User: The target is a YqcC-like domain-containing protein from Orbaceae.

Target sequence: MNNFNQQFSQLLNDIEQEMQRIGLWQVVPPKPDAFLSEQPFAIDTMHSYQWLQWIFLPRMRAIIDANGDIPRNFSLHPYFEECLKEDMQVIIFLQLIKKLDELVKA

Starting binder: SLSKKEKEVIEALFQVSGYVEYLLKIGADKKEIIKDFIEGAKEIQKIIGDEDIIDIDIDELKNIKSKKEIKKVAKKYYELGEKLENQ

Predicted structure:
């Protein structure tokens, strides 16, 4: 695994750990129909942190496990900052999301 | 008619089996799918508690060796949900 994929994978793990720490990590999946959304971030069927856990993380991990190329055409931080503003519990979480965006841009 | 707990079990069967099918679709690693399937099955056991609704076999999941078997067992969970819903 190259250095970029290794750094990207580590950030995904850090994000998962932080979501568990602050109580955003769920144990039961969303209803199957939630995965049929055609909207960005599945905004019509999922909360922001659900999209991250149930769609984004598994897709990125599947690409890494297949030794594929991580897409470089996304930006997550503006969406998560808007959805979760006013919540002091998520400061570290949002910083990790920002680091992920910065890694993708570099 | 179905009890509240029976409805919860049915919903969880559909949620777990549906997510396993999603993970298969996106090409997730077989070991990761089995891990998530076991976690979902354990949550269904928690919902069941001491009631005699259905039997969830965690050892069956631990013994899965292929994505083909994953898909077969996920179909079993979906069909259990349908059977329970239509009793």
């Amino acid at each position: 695994m190259n250095n970029f994929n290794q750094q990207f994978s580590q950030l995904l793990n850090d994000i998962e750990q932080e979501m568990q720490r602050i109580g955003l990590w769920q144990v039961v999946p969303p209803k199957p129909d939630a995965f049929l959304s055609e909207q960005p971030f599945a905004i019509d069927t999922m909360h922001s942190y659900q999209w991250l856990q149930w769609i984004f993380l598994p897709r990125m991990r599947a690409i890494i496990d297949a030794n594929g190329d991580i897409p470089r055409n996304f930006s997550l931080h503006p969406y998560f900052e808007e959805c979760l503003k006013e919540d002091m519990q998520v400061i570290i979480f949002l910083q990790l999301i920002k680091k992920l965006d910065e890694l993708v841009k570099a | 008619s179905l009890s509240k707990k029976e409805k919860e079990v049915i919903e969880a069967l559909f949620q777990v089996s549906g997510y396993v099918e999603y993970l298969l679709k996106i090409g997730a690693d077989k070991k990761e799918i089995i891990k998530d399937f076991i976690e979902g099955a354990k949550e269904i056991q928690k919902i069941i508690g001491d009631e005699d609704i259905i039997d969830i076999d965690i050892d069956e999941l631990k013994n899965i060796k292929s994505k083909k078997e994953i898909k077969k067992v996920a179909k079993k969970y979906y069909e259990l949900g349908e059977k329970l819903e239509n009793q």

Model: All structures and binding outcomes here are computed predictions, not measurements.

User: What does p.Tyr22Trp do to the binder?

Model: Binder Tyr22, in helix 1, rests against target Phe35 and hydrogen-bonds to target Arg59. The variant ranks far worse than the starting design, which remains the template. No reliable bound arrangement emerges, perhaps because the larger indole cannot reproduce tyrosine's fit and hydrogen bond.

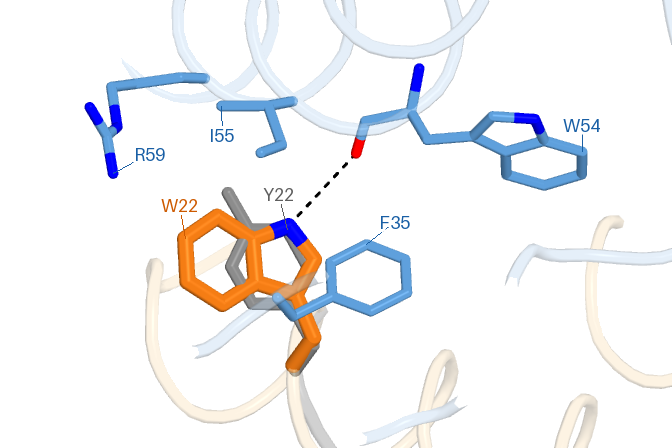
The p.Tyr22Trp edit, with the old side chain gray, the new one orange, and target Phe35, Trp54, Ile55 and Arg59 blue. Each close-up shows one of several predicted models, with close polar atoms joined by dashes; some don't hold up in repeat predictions, and the text doesn't count them.

User: What about p.Leu23Arg, one position along?

Model: Leucine here lies against target Pro58. With arginine, computed binding goes down. The Pro58 contact persists, but a long, charged chain probably suits that nonpolar ring less well than compact leucine.

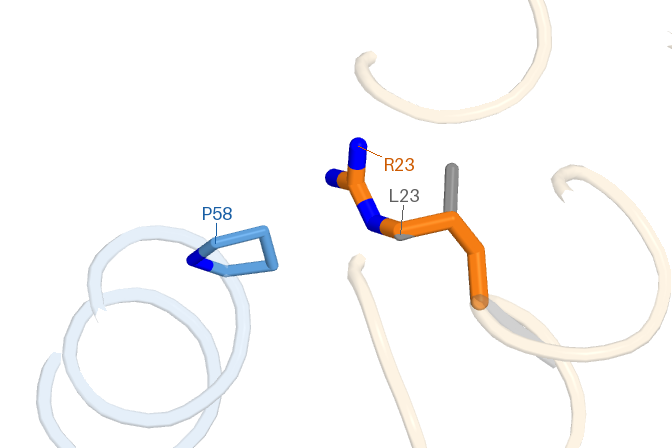
The p.Leu23Arg edit beside target Pro58.

User: How does p.Tyr22Phe fare?

Model: This removes just the hydroxyl from the tyrosine that meets target Phe35 and Arg59. The variant is predicted to bind far worse and cannot be placed with confidence. That suggests the hydrogen bond to Arg59 matters, and a ring alone is insufficient.

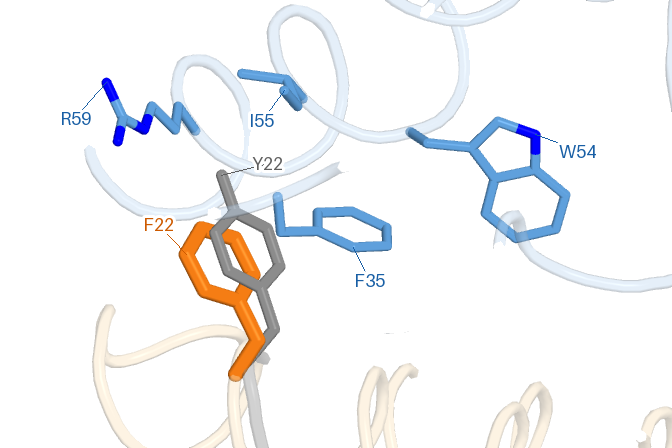
The p.Tyr22Phe variant overlaid on the template's pose, with target Phe35 and Arg59.

User: And p.Tyr22Pro/p.Glu43Tyr?

Model: Alongside the same tyrosine, this replaces binder Glu43 in helix 2, which contacts target Val27 and Val28. The pair ranks far worse, with an uncertain placement. Proline cannot bond to target Arg59 as tyrosine does and may distort helix 1, but neither edit's share is isolated.

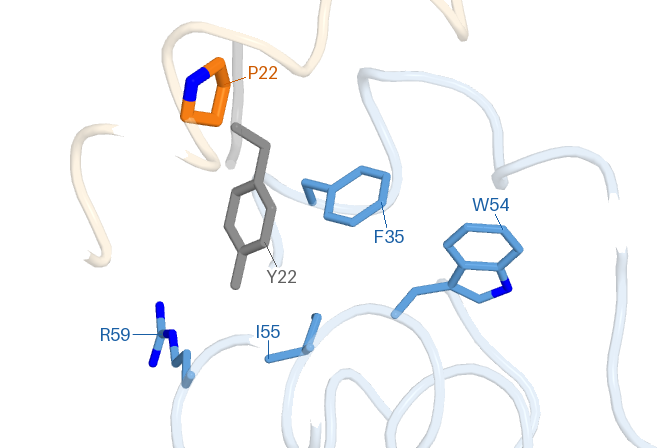
The p.Tyr22Pro edit overlaid on the template's pose, near target Phe35 and Arg59.

User: What happens with p.Glu11Thr?

Model: Binder Glu11, in helix 1, forms a salt bridge with target Lys31. Computed binding drops sharply. Threonine makes no lasting target contact, probably because it is short and lacks the complementary charge.

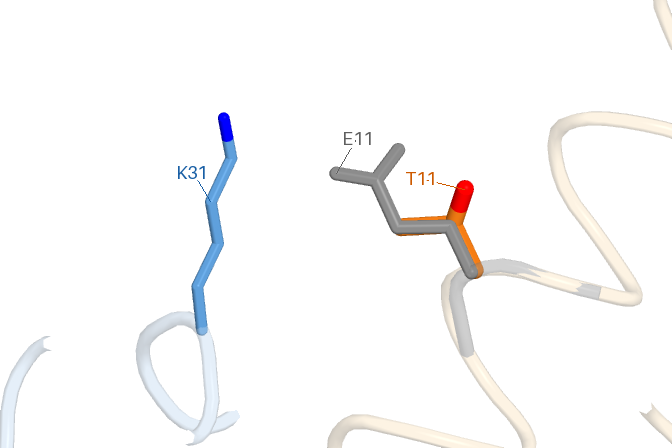
The p.Glu11Thr edit with target Lys31.

User: How about p.Leu23Met?

Model: This exchanges the leucine on target Pro58 for another hydrophobic residue. It ranks far worse, and no dependable complex is predicted. Taken with arginine, this suggests leucine's branched shape matters, though the contacts don't explain why methionine costs more.

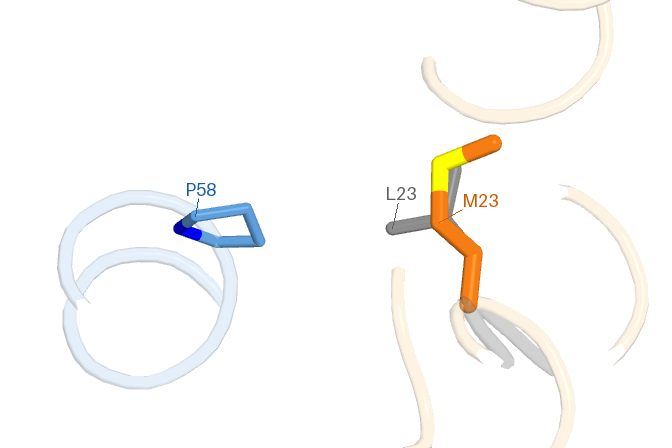
The p.Leu23Met edit next to target Pro58.

User: What does p.Phe14Tyr change?

Model: It adds a hydroxyl to binder Phe14, a helix 1 residue that only grazes target Pro32. The variant is predicted to bind far better and becomes the template. Tyrosine also just brushes Pro32, so the contacts leave the gain unexplained.

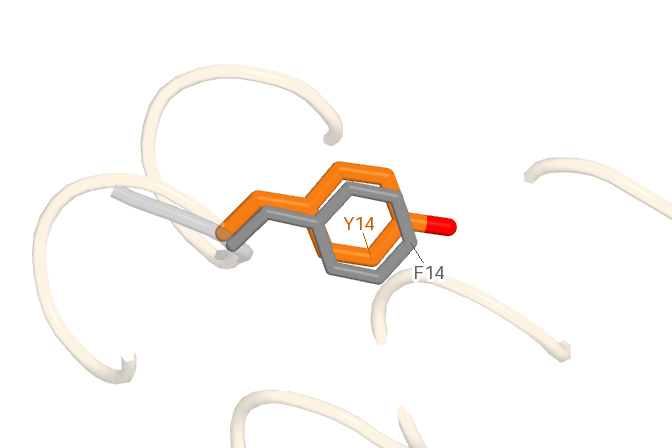
The p.Phe14Tyr edit, with no target residue near enough to draw.

User: And p.Gln15Met on that template?

Model: Binder Gln15, in helix 1, leans on target Val28 and hydrogen-bonds to the backbone of target Pro29. Computed binding falls steeply, and the binder's position becomes uncertain. Methionine is similar in size but cannot donate that hydrogen bond, a likely cause.

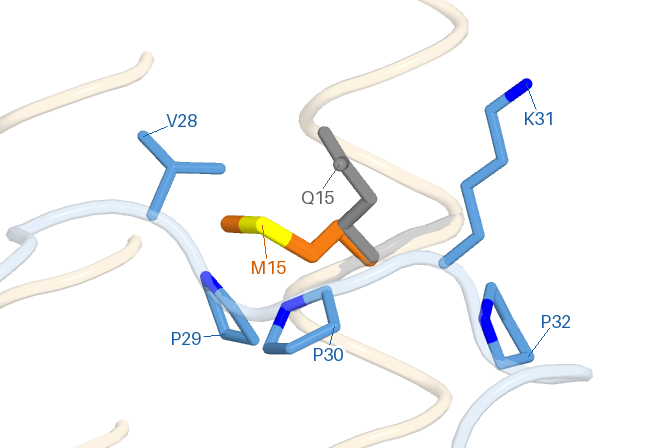
The p.Gln15Met variant superimposed on the template's pose, with target Val28 through Pro32.

User: What comes of p.Asp29Ser/p.Ile34Lys?

Model: Binder Asp29, in a loop, sits against the similarly negative target Asp65, while binder Ile34 in helix 2 has no consistent target contact. The variant ranks better, and both edits enter the template. Ser29 hydrogen-bonds to Asp65, Lys34 stays unengaged, and binder Tyr22 loses a contact with target Ile55. Trading repulsion for a hydrogen bond plausibly helps, although the edits are not tested separately.

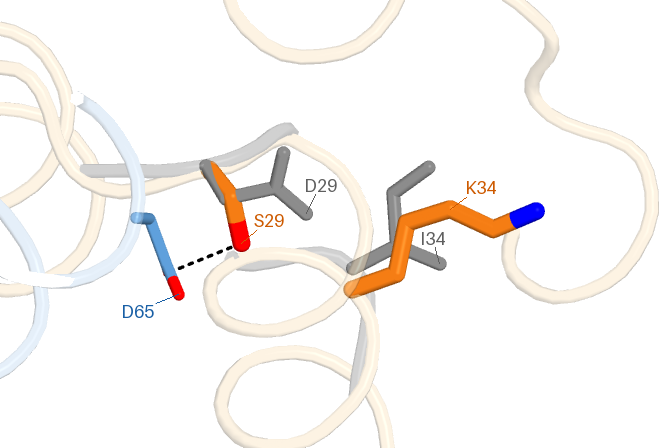
The p.Asp29Ser/p.Ile34Lys edits with target Asp65.

User: What about p.Ile26Tyr?

Model: Binder Ile26, in helix 1, nestles against target Pro58 and Arg59. The variant is predicted to bind much worse. Tyrosine touches and hydrogen-bonds to Arg59 but leaves Pro58, while binder Tyr19 gains a hydrogen bond to the backbone of target Trp54. The added bonds apparently cannot replace the nonpolar fit on Pro58.

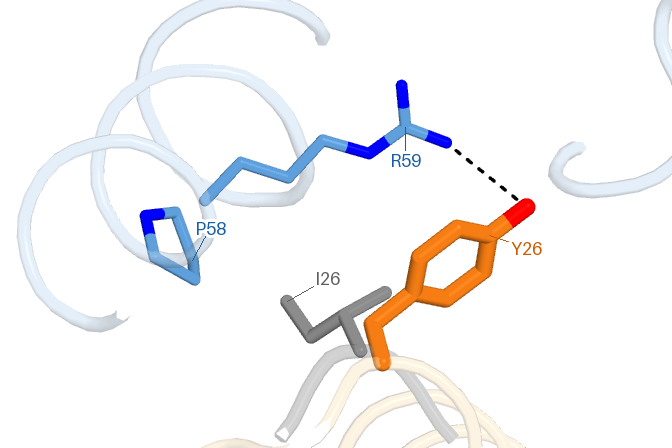
The p.Ile26Tyr edit beside target Pro58 and Arg59.

User: How does p.Tyr19Glu/p.Glu43Ala do?

Model: Binder Tyr19, in helix 1, contacts target Pro29, Phe35 and Trp54, and binder Glu43 meets target Val27 and Val28. Computed binding goes far down, with no trustworthy placement. Putting a charge where a ring met nonpolar residues is probably costly, but shortening residue 43 may contribute.

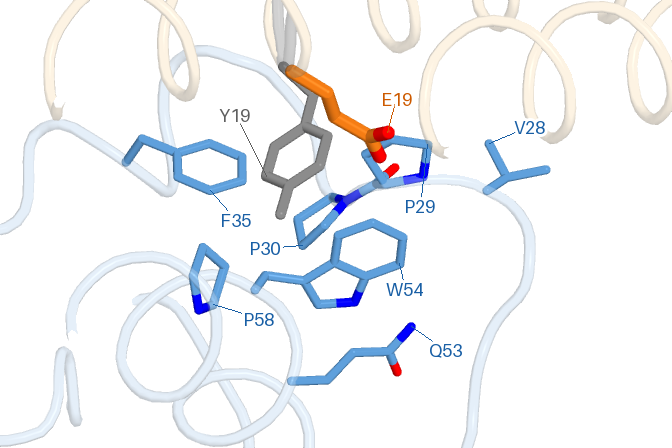
The p.Tyr19Glu edit overlaid on the template's pose, among target residues including Pro29, Phe35 and Trp54.

User: And p.Glu11Leu?

Model: In this template, binder Glu11 makes only glancing contact with target Lys31. The variant ranks far worse, even though leucine settles against that lysine. Both leucine and threonine remove a negative charge, so electrostatic attraction may matter even without a close salt bridge.

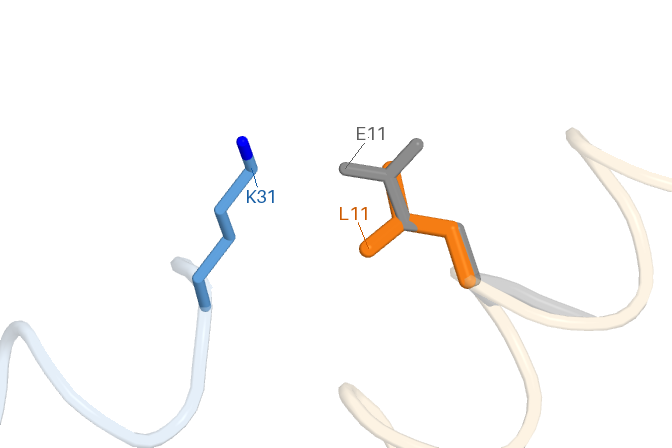
The p.Glu11Leu edit alongside target Lys31.

User: What does p.Glu32Arg do?

Model: Binder Glu32, in helix 2, scarcely reaches target Asp65. Computed binding goes up, making this the template. Arginine lies against target Arg61 and Asp65 and forms a salt bridge with the latter, while binder Tyr22 regains target Ile55. Attraction to Asp65 seems to outweigh the nearby positive charge of Arg61.

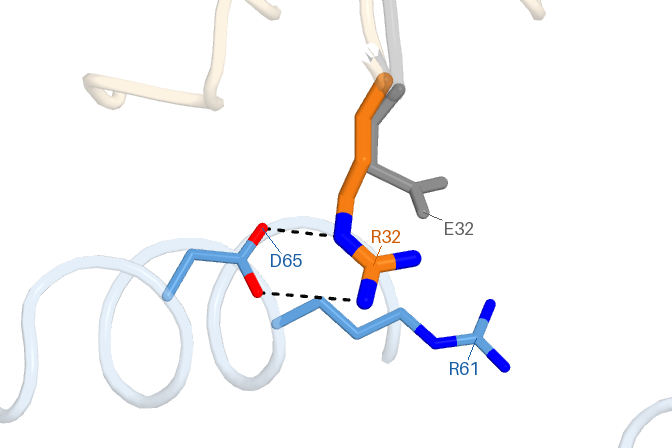
The p.Glu32Arg edit with target Arg61 and Asp65.

User: How about p.Ile26Val/p.Arg32Phe?

Model: Binder Ile26 covers target Pro58 and Arg59, and binder Arg32 engages target Arg61 and Asp65. This pair ranks worse. Valine keeps only Arg59, while phenylalanine contacts Pro58 and gives up the salt bridge. Either the shorter reach at 26 or the lost charge pairing could be responsible.

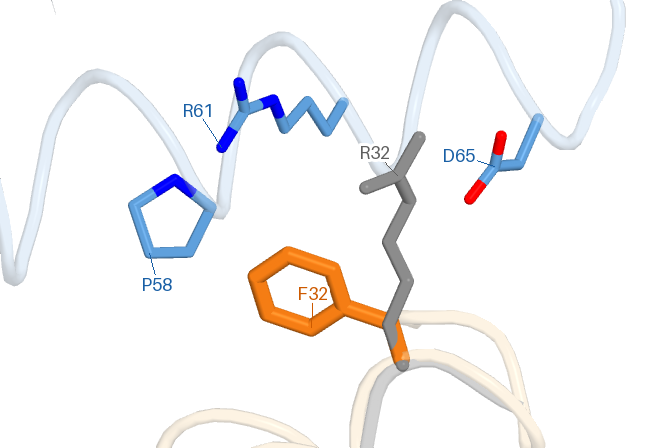
The p.Arg32Phe edit with target Pro58, Arg61 and Asp65.

User: What happens with p.Tyr19Arg?

Model: It replaces the ring lying on target Pro29, Phe35 and Trp54. The variant is predicted to bind far worse. Arginine keeps those neighbors and hydrogen-bonds to the Trp54 backbone, but binder Ser29 no longer sits snugly against target Asp65. The nonpolar patch probably accommodates a charge poorly, consistent with the glutamate variant.

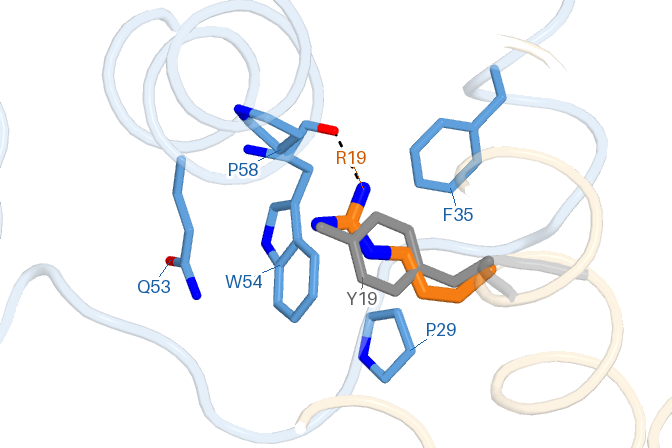
The p.Tyr19Arg edit among target Pro29, Phe35, Gln53, Trp54 and Pro58.

User: And p.Ile54Val/p.Tyr78Lys?

Model: Neither binder Ile54, in a loop, nor binder Tyr78, in helix 4, holds a stable target contact. Computed binding is essentially unchanged, and the template stays. The replacements also make no lasting contact, which likely explains this.

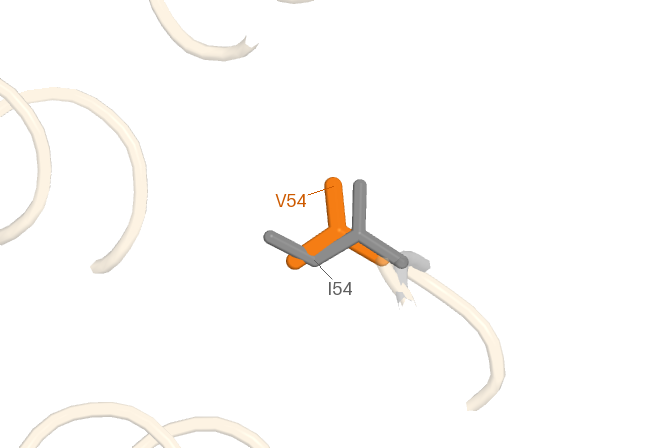
The p.Ile54Val edit, with no target residue close enough to show.

User: What about p.Tyr19Phe?

Model: This takes the hydroxyl off the tyrosine facing target Pro29, Phe35 and Trp54. It ranks about the same and is not carried forward. Phenylalanine retains those contacts and adds target Pro58, suggesting that the ring is what counts here, whereas binder position 22 also needs its hydroxyl.

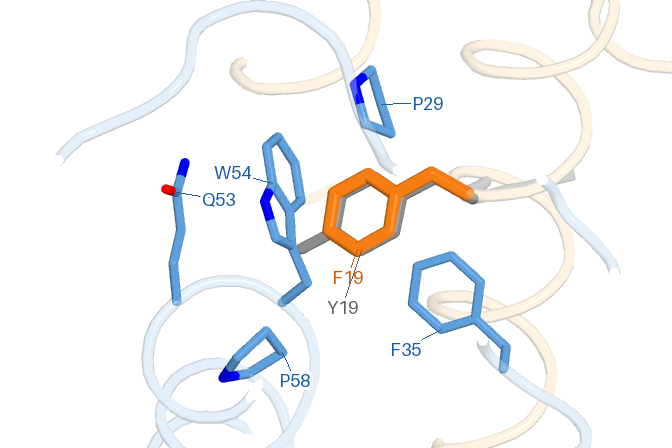
The p.Tyr19Phe edit among target Pro29, Phe35, Gln53, Trp54 and Pro58.

User: Which design ranks best overall?

Model: The template carrying p.Phe14Tyr/p.Asp29Ser/p.Glu32Arg/p.Ile34Lys. It is predicted to bind far better than the start, with a confidently modelled interface.

Its sequence: SLSKKEKEVIEALYQVSGYVEYLLKIGASKKRIKKDFIEGAKEIQKIIGDEDIIDIDIDELKNIKSKKEIKKVAKKYYELGEKLENQ

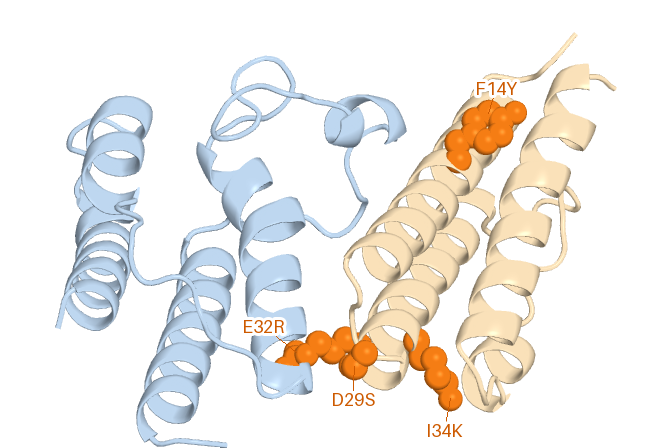
The whole final complex, with the target pale blue, the binder pale orange, and side chains that differ from the start as orange spheres.

User: What does this target want from a binder?

Model: The predictions favor an interface carried mainly by binder helix 1. They prefer glutamine at 15 for the backbone of target Pro29, tyrosine or phenylalanine at 19 for target Pro29, Phe35 and Trp54, and tyrosine at 22 to meet target Phe35 and Arg59. Binder Leu23 and Ile26 supply branched nonpolar chains for target Pro58. Glutamate is favored at 11, near target Lys31, as is tyrosine at 14, for unclear reasons.

Near target Asp65, the predictions favor arginine at binder 32 and probably a neutral hydrogen-bond donor at 29, though serine there is only assessed together with Lys34. Binder Glu43 contacts target Val27 and Val28, but its importance is unresolved.

They disfavor charge at binder position 19, losing the hydrogen-bonding groups at 15 or 22, neutralizing 11, long flexible chains at 23, a bulky ring at 26, and acidic side chains facing target Asp65.